Design review of an antibody Fv against a glyoxalase-like domain-containing protein

The target was a bacterial glyoxalase-like domain-containing protein. The site combined a short helix near the C-terminus of the sequence shown with neighbouring strands and loops, presenting a hydrophobic patch bordered by charged residues. All structures and outcomes here were model predictions, not experimental results.

Target sequence: MTQVARRMGAVFVDRCSQSWIVRDPDGNFWILPSAADGWRRRQPYDADKSDHLEPVPAHYRTMLGLPF

Starting design: VH: QVQLVQSGAEVKKPGASVKVSCKASGYTFDDGGISWVRQAPGQGIEWMGWIIPKYGMTNYAQKVQGRVTMTTDRSTSTAYMDLRSLRSDDTAVYYCARMAGDDEDGEDELDRKDVWGQGTTVTVSS VL: DVVMTQSPLSLPVTLGQPASISCRSSQSVVDDDGDSSLNWFQQRPGQSPRRLIYKASNRDSGVPDRFSGSGSGTDFTLKISRVEAEDVGFYYCMQDFVLPWTFGGGTKVEIK

In silico complex, binder last:
């Protein structure tokens, strides 16, 4: 059994702004503010204009309260 | 061997501050977030917030927002929790923990196991 | 905040007999993949907490197989198939689906 569809989401840090960046399972990118409600307050993020996204370990999904 | 060692017990008066330290050893400090929780006498466990050492990013529980500051010193692999404007209901054992994540993406075995400090008793009494 | 309610609060058990602890969340803790973000922790007397179970039913490394978790959505159970003396202590459920992470009030397991 594979979990491929479930694993399309990912977490990054934008090294320039030190902001949390999340790619959801649909492939959309979001920037999370550093507020307590980060995922709820997410804003669209233009990954095509990003200089550097640093992928981070999957356990940060839980720390950020991501639904995926 | 992965270990978190906390500073010793503290007795404080209302209105004071306390700064609890949490020294990590046996793993790369930058690779794991540190959560702080507390446990009041005879009561359950309350999450206070977390800090990511590599980036200094924090998230605080709303109940302590404004009174807590979590920091790290990456050169000594030490996390700190500073709680200000202490009240009697802040009396608790405070724990730091490197919380384990889930293993959905294939994982390092070091990241699957939670690691807890031994606890720091903070007593706030007039 | 998600309220986690445990029962019973105190559970005296005879050595070698099973124990069962219930946890209920005030709202669903099921993620988009159908996994329940529900954890069980053990706290032995005088010790720090230790996670036993994650995602409702998965045992952490080094946790004896006499511990098992079950349930989904809002209703969860921790079972100890045969209680041993070292199992004395408090047990807490915890949801990590949404911030703030919240714990149940705890269940004290003791030998009668």

Numbering is sequential along each chain. In the starting model, CDR-H2 supplied much of the interface. VH Trp50 and Ile52 lay against the target helix around Met63, VH Tyr55 and Met57 covered nearby strand residues, and VH Lys54 formed a salt bridge with target Glu54. VL Asp96 and Trp101 also met the helix, while CDR-H3 reached target Arg7 and Arg61.

In trial 1, VL D96N was predicted to leave binding about where it was in the starting design. Aspartate and asparagine at this CDR-L3 position both rested against target Thr62. They are similar in size, so the contact apparently did not depend on the negative charge.

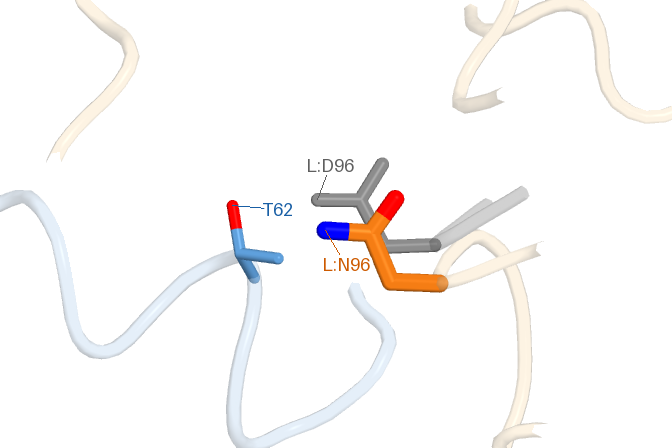
VL D96N beside target Thr62, with the old side chain in gray, the new one in orange and target residues in blue. These views use one predicted model apiece and draw its polar contacts as dashes; the text goes by what most predictions agree on, which may be fewer bonds.

The variant in trial 2, VH G32S, bound about the same in the model. The CDR-H1 glycine had grazed target His59, and the serine held no consistent contact. A small side chain seemed to fit without adding anything in this design.

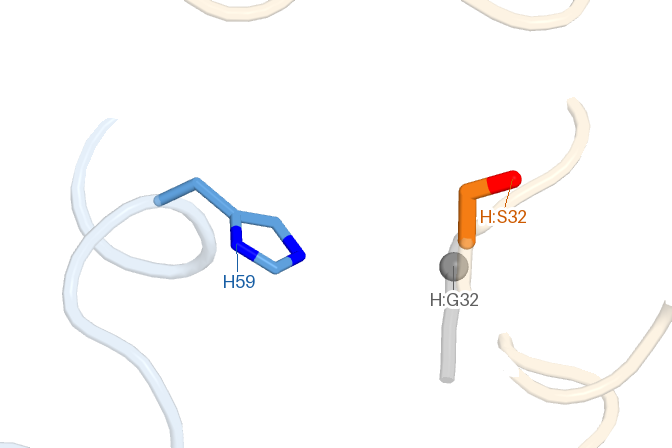
VH G32S with target His59.

VL L99F, in trial 3, was computed to be strongly unfavorable for binding. The CDR-L3 leucine had lightly touched target Ala36, Met63 and Leu64, and the variant could not be placed reliably on the target. The larger, rigid ring may have been too much for that space.

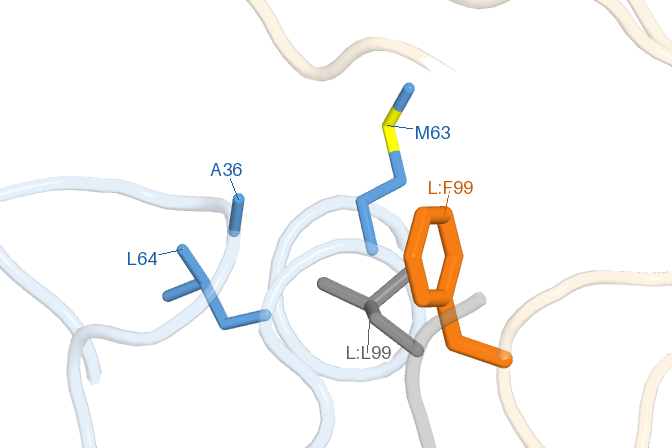
VL L99F with target Ala36, Met63 and Leu64.

Trial 4 combined VH E104D/VL L99P, and the predicted effect was reduced target engagement. VH Glu104 in CDR-H3 had lain against target Arg7, but no dependable complex emerged to show the new contacts. A shorter acid might have lost its reach, or proline might have distorted CDR-L3; this trial could not separate the two.

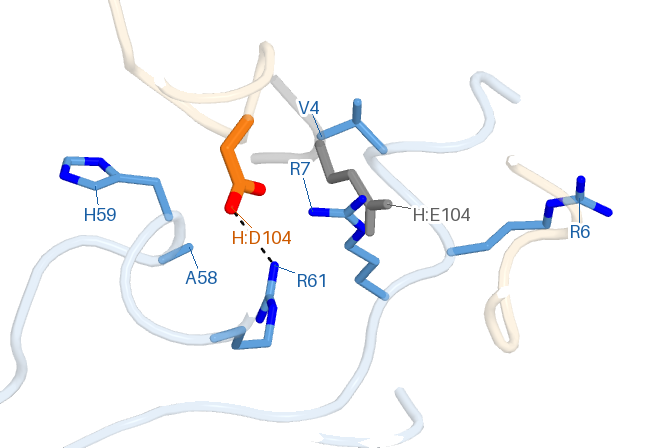
VH E104D with nearby target residues, including Arg6, Arg7 and Arg61.

Trial 5 turned to VH D102N, which did not appreciably change modelled binding. This CDR-H3 residue exchanged a faint contact with target Thr62 for an equally faint one with His59, suggesting that its charge contributed little.

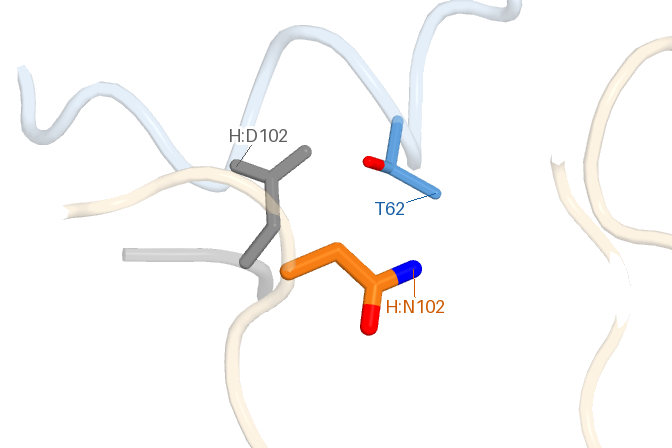
VH D102N with target Thr62.

In trial 6, VH E104D/VL D31N was predicted to bind much like the best design so far, still the starting one. VH Asp104 gave up the contact with target Arg7, while VL residue 31 in CDR-L1 brushed target Pro67 before and after. The Arg7 contact therefore looked dispensable, making the proline the likelier cause of the loss in trial 4, although it was never tested alone.

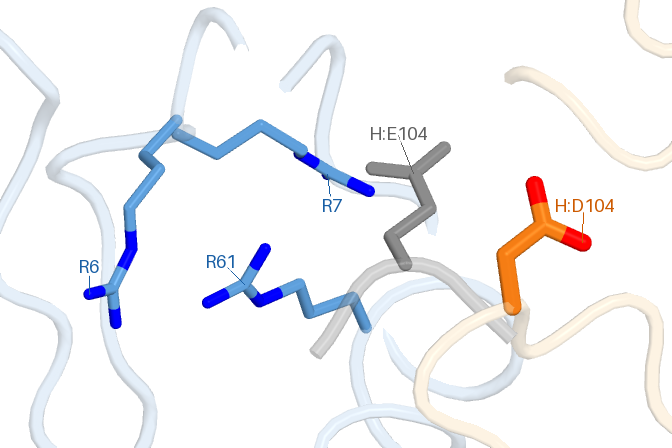
VH E104D with target Arg6, Arg7 and Arg61.

The variant in trial 7, VH Y55K/T58V, bound far worse in the model. In CDR-H2, VH Tyr55 had packed against target Val13 and Val56 and hydrogen-bonded to target Glu54, whereas VH Thr58 had only skimmed target Ser34. The variant had no trustworthy binding geometry. Replacing an aromatic ring with a flexible, charged chain beside two valines was a plausible cause, but the two substitutions were not separated.

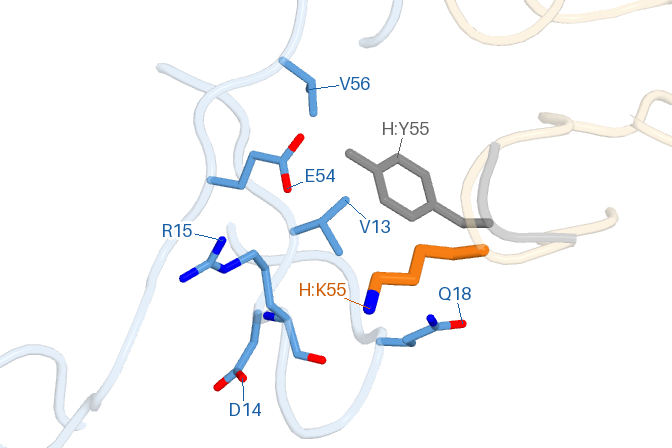
VH Y55K, laid onto the earlier design's pose, with target residues including Val13, Arg15, Glu54 and Val56.

VH G33L, in trial 8, was computed to be unfavorable for binding. This CDR-H1 glycine had sat just within reach of target His59 and Met63, and the leucine variant's placement was uncertain. There may have been no room for a branched side chain so near the helix, or the loop may have needed glycine's backbone freedom.

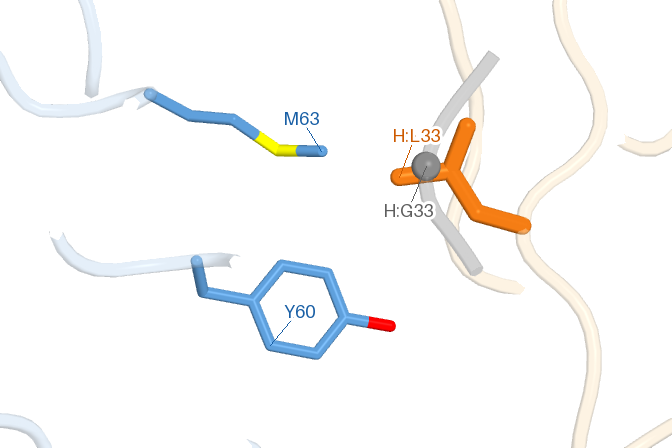
VH G33L with target Tyr60 and Met63.

Trial 9 made VL D33S, and predicted engagement was comparable to that of the best design so far. Neither residue at this CDR-L1 position kept a steady hold on the target, consistent with a peripheral site where the charge mattered little.

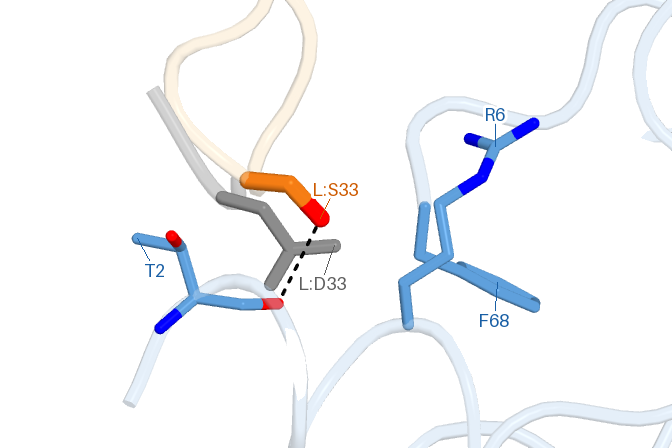
VL D33S with target Thr2, Arg6 and Phe68.

Trial 10 turned to VH W50F, which hurt modelled binding badly. The CDR-H2 tryptophan had packed against target Met63 and Leu64 and hydrogen-bonded to the Met63 backbone. The variant gave no reliable complex. Phenylalanine is smaller and lacks the indole NH, so the loss of surface, of the hydrogen bond or of both could have been responsible.

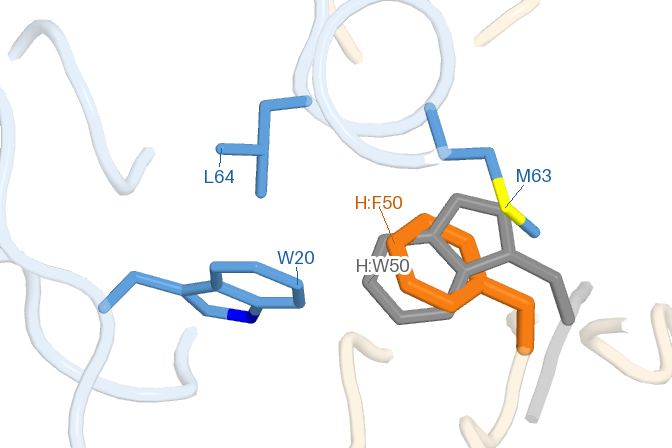
VH W50F with target Trp20, Met63 and Leu64.

In trial 11, VH D31T was predicted to leave binding essentially unchanged. Both residues made only glancing contact with target His59 from CDR-H1, so little appeared to depend on which small polar side chain sat there.

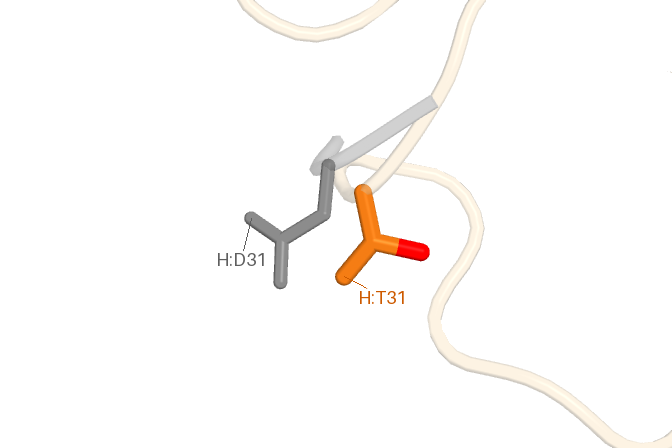
VH D31T, with no target residue close enough to be drawn.

The variant in trial 12, VL D33L, bound about the same in the model. Leucine reached target Met8, where aspartate had had no lasting partner. The added hydrophobic contact brought no evident benefit, and together with the serine result it suggested a tolerant position.

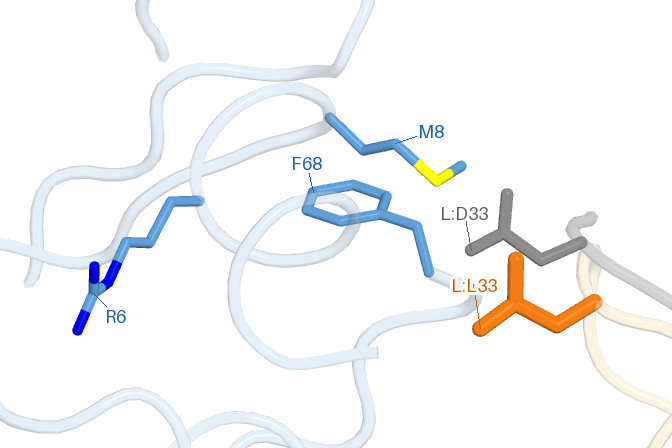
VL D33L with target Arg6, Met8 and Phe68.

VH D105Q/VL D31N, in trial 13, was computed to be favorable for binding, and the pair was carried forward in a new best design so far. VH Asp105 in CDR-H3 had formed a salt bridge with target Arg61, whereas the glutamine had no stable contact. VL Asn31 brushed target Pro67 as the aspartate had. These contacts did not explain the gain. Removing two negative charges from very acidic loops may have eased repulsion within the binder, but neither substitution was tested alone.

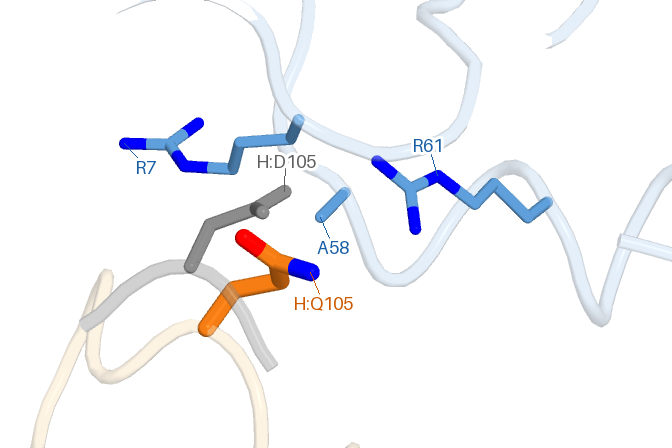
VH D105Q with target Arg7, Ala58 and Arg61.

Trial 14 made VL W101R, and predicted engagement fell relative to that new design. The CDR-L3 tryptophan had lain against target Thr62 and Met63. Arginine instead hydrogen-bonded to the Thr62 backbone, and the binder shifted, bringing VL Asp32 against target Phe68 and VL Phe97 against target Pro67. The new contacts apparently did not make up for the loss of a broad aromatic face on the helix.

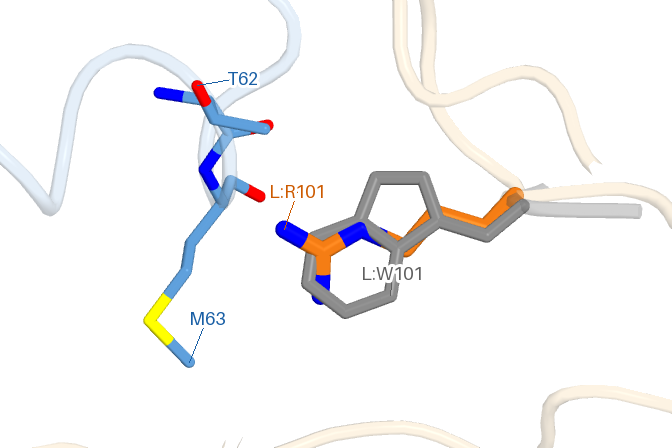
VL W101R with target Thr62 and Met63.

Trial 15 turned to VH K54E, which helped modelled binding greatly and was kept. The lysine's salt bridge with target Glu54 gave way to a backbone hydrogen bond between the new glutamate and target Arg15. Next door, VH Tyr55 lost its hydrogen bond and packing with target Glu54 and settled against target Trp20 and Tyr60, while VL Phe97 gained contact with target Pro67.

This edge of the site offered both an acidic and a basic partner. Exchanging one for the other may have let the tyrosine sit more deeply among the target's aromatic residues, a gain that could outweigh an exposed salt bridge.

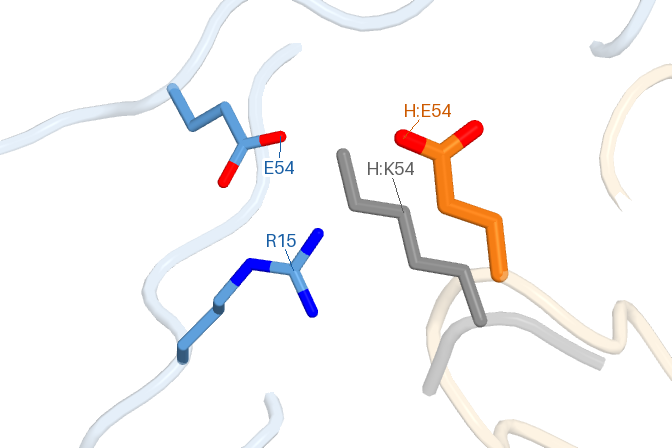
VH K54E with target Arg15 and Glu54.

In trial 16, VL W101R was tried on the updated best design so far and was predicted to leave it a far poorer binder. Arginine only grazed target Thr62 and Met63, where tryptophan had packed, and VH Met57 picked up a contact with target Val13. Losses in two backgrounds supported the inference that this part of the helix favored a flat, largely nonpolar ring over a flexible cation.

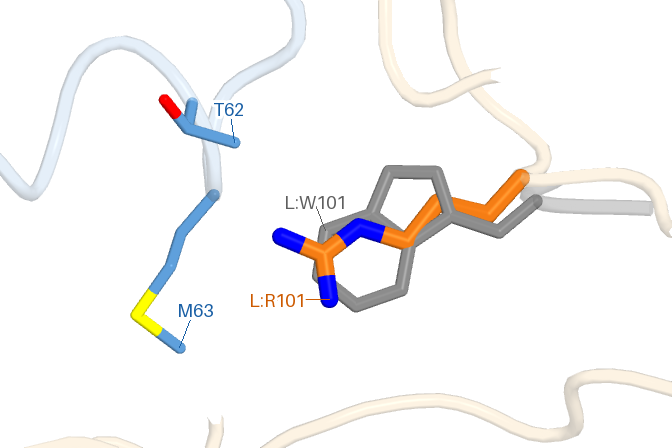
VL W101R beside target Thr62 and Met63.

The variant in trial 17 revisited VH G32S; it bound better in the model and was carried forward. Glycine and serine both touched target Tyr60 only lightly, but the adjacent VH Asp31 gained a backbone hydrogen bond to that tyrosine. Serine may have steadied CDR-H1 in a suitable conformation. Since the same substitution had been neutral in trial 2, its benefit probably depended on the changes accepted in between, after which VH residue 32 touched target Tyr60 rather than His59.

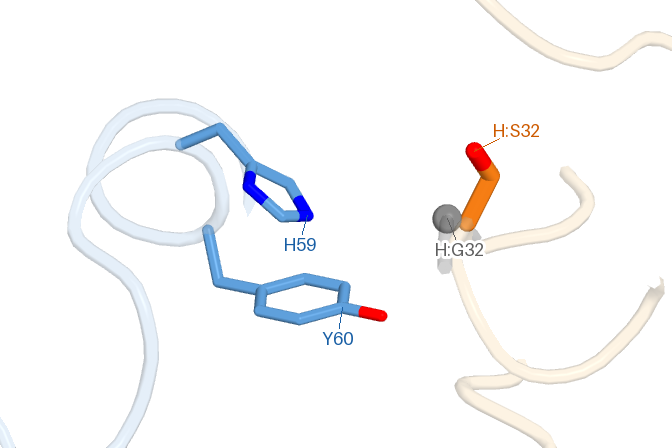
VH G32S with target His59 and Tyr60.

VH M57W, in trial 18, was predicted to render the binder much less potent than the best design so far. The CDR-H2 methionine had lain along target Gln18, Ser19 and Trp20, and the variant found no convincing position on the target. A slender, flexible side chain could probably follow this strand in a way that a bulky indole could not.

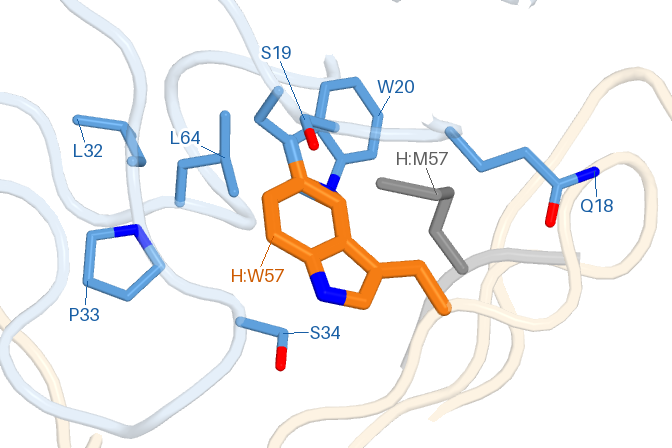
VH M57W with target residues including Gln18, Ser19 and Trp20.

The overall best was the design from trial 17, carrying VH G32S/K54E/D105Q and VL D31N. It was predicted to bind far better than the starting design, and its interface was modelled with confidence.

Final design: VH: QVQLVQSGAEVKKPGASVKVSCKASGYTFDDSGISWVRQAPGQGIEWMGWIIPEYGMTNYAQKVQGRVTMTTDRSTSTAYMDLRSLRSDDTAVYYCARMAGDDEQGEDELDRKDVWGQGTTVTVSS VL: DVVMTQSPLSLPVTLGQPASISCRSSQSVVNDDGDSSLNWFQQRPGQSPRRLIYKASNRDSGVPDRFSGSGSGTDFTLKISRVEAEDVGFYYCMQDFVLPWTFGGGTKVEIK

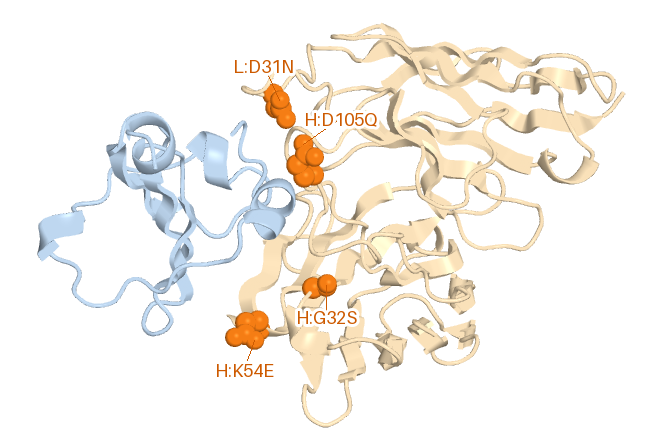
The whole final complex, with the target in pale blue, the binder in pale orange and the side chains that differ from the start as orange spheres.

The predictions favored a binder that covered the target's hydrophobic patch with closely fitted aromatic and aliphatic side chains. VH Trp50 and Ile52 met target Trp20 and Met63, with the tryptophan also hydrogen-bonding to the Met63 backbone. VH Tyr55 lay among target Val13, Arg15, Trp20, Val56 and Tyr60, and VL Trp101 covered target Thr62 and Met63. Medium-sized, nonaromatic side chains suited VH Met57 on the strand and VL Leu99 against target Ala36 and Leu64. Hydrogen bonds from VH Asn59 to the backbone of target Ala35 and Ala36, and from the VL Asp32 backbone to that of target Pro67, flanked this core, though neither binder position was varied.

At the rim, the predictions favored glutamate at VH 54, which in the final model formed a salt bridge with target Arg15 despite the like charge of target Glu54 nearby. They also favored the neutral pair VH Gln105 and VL Asn31 and, with those changes in place, serine at VH 32. VH 31 and 102 and VL 33 and 96 tolerated the substitutions tried. The predictions argued against added bulk at VH 33, VH 57 or VL 99, a smaller ring at VH 50 and arginine at VL 101, and, less certainly because they came in pairs, against lysine at VH 55 and proline at VL 99.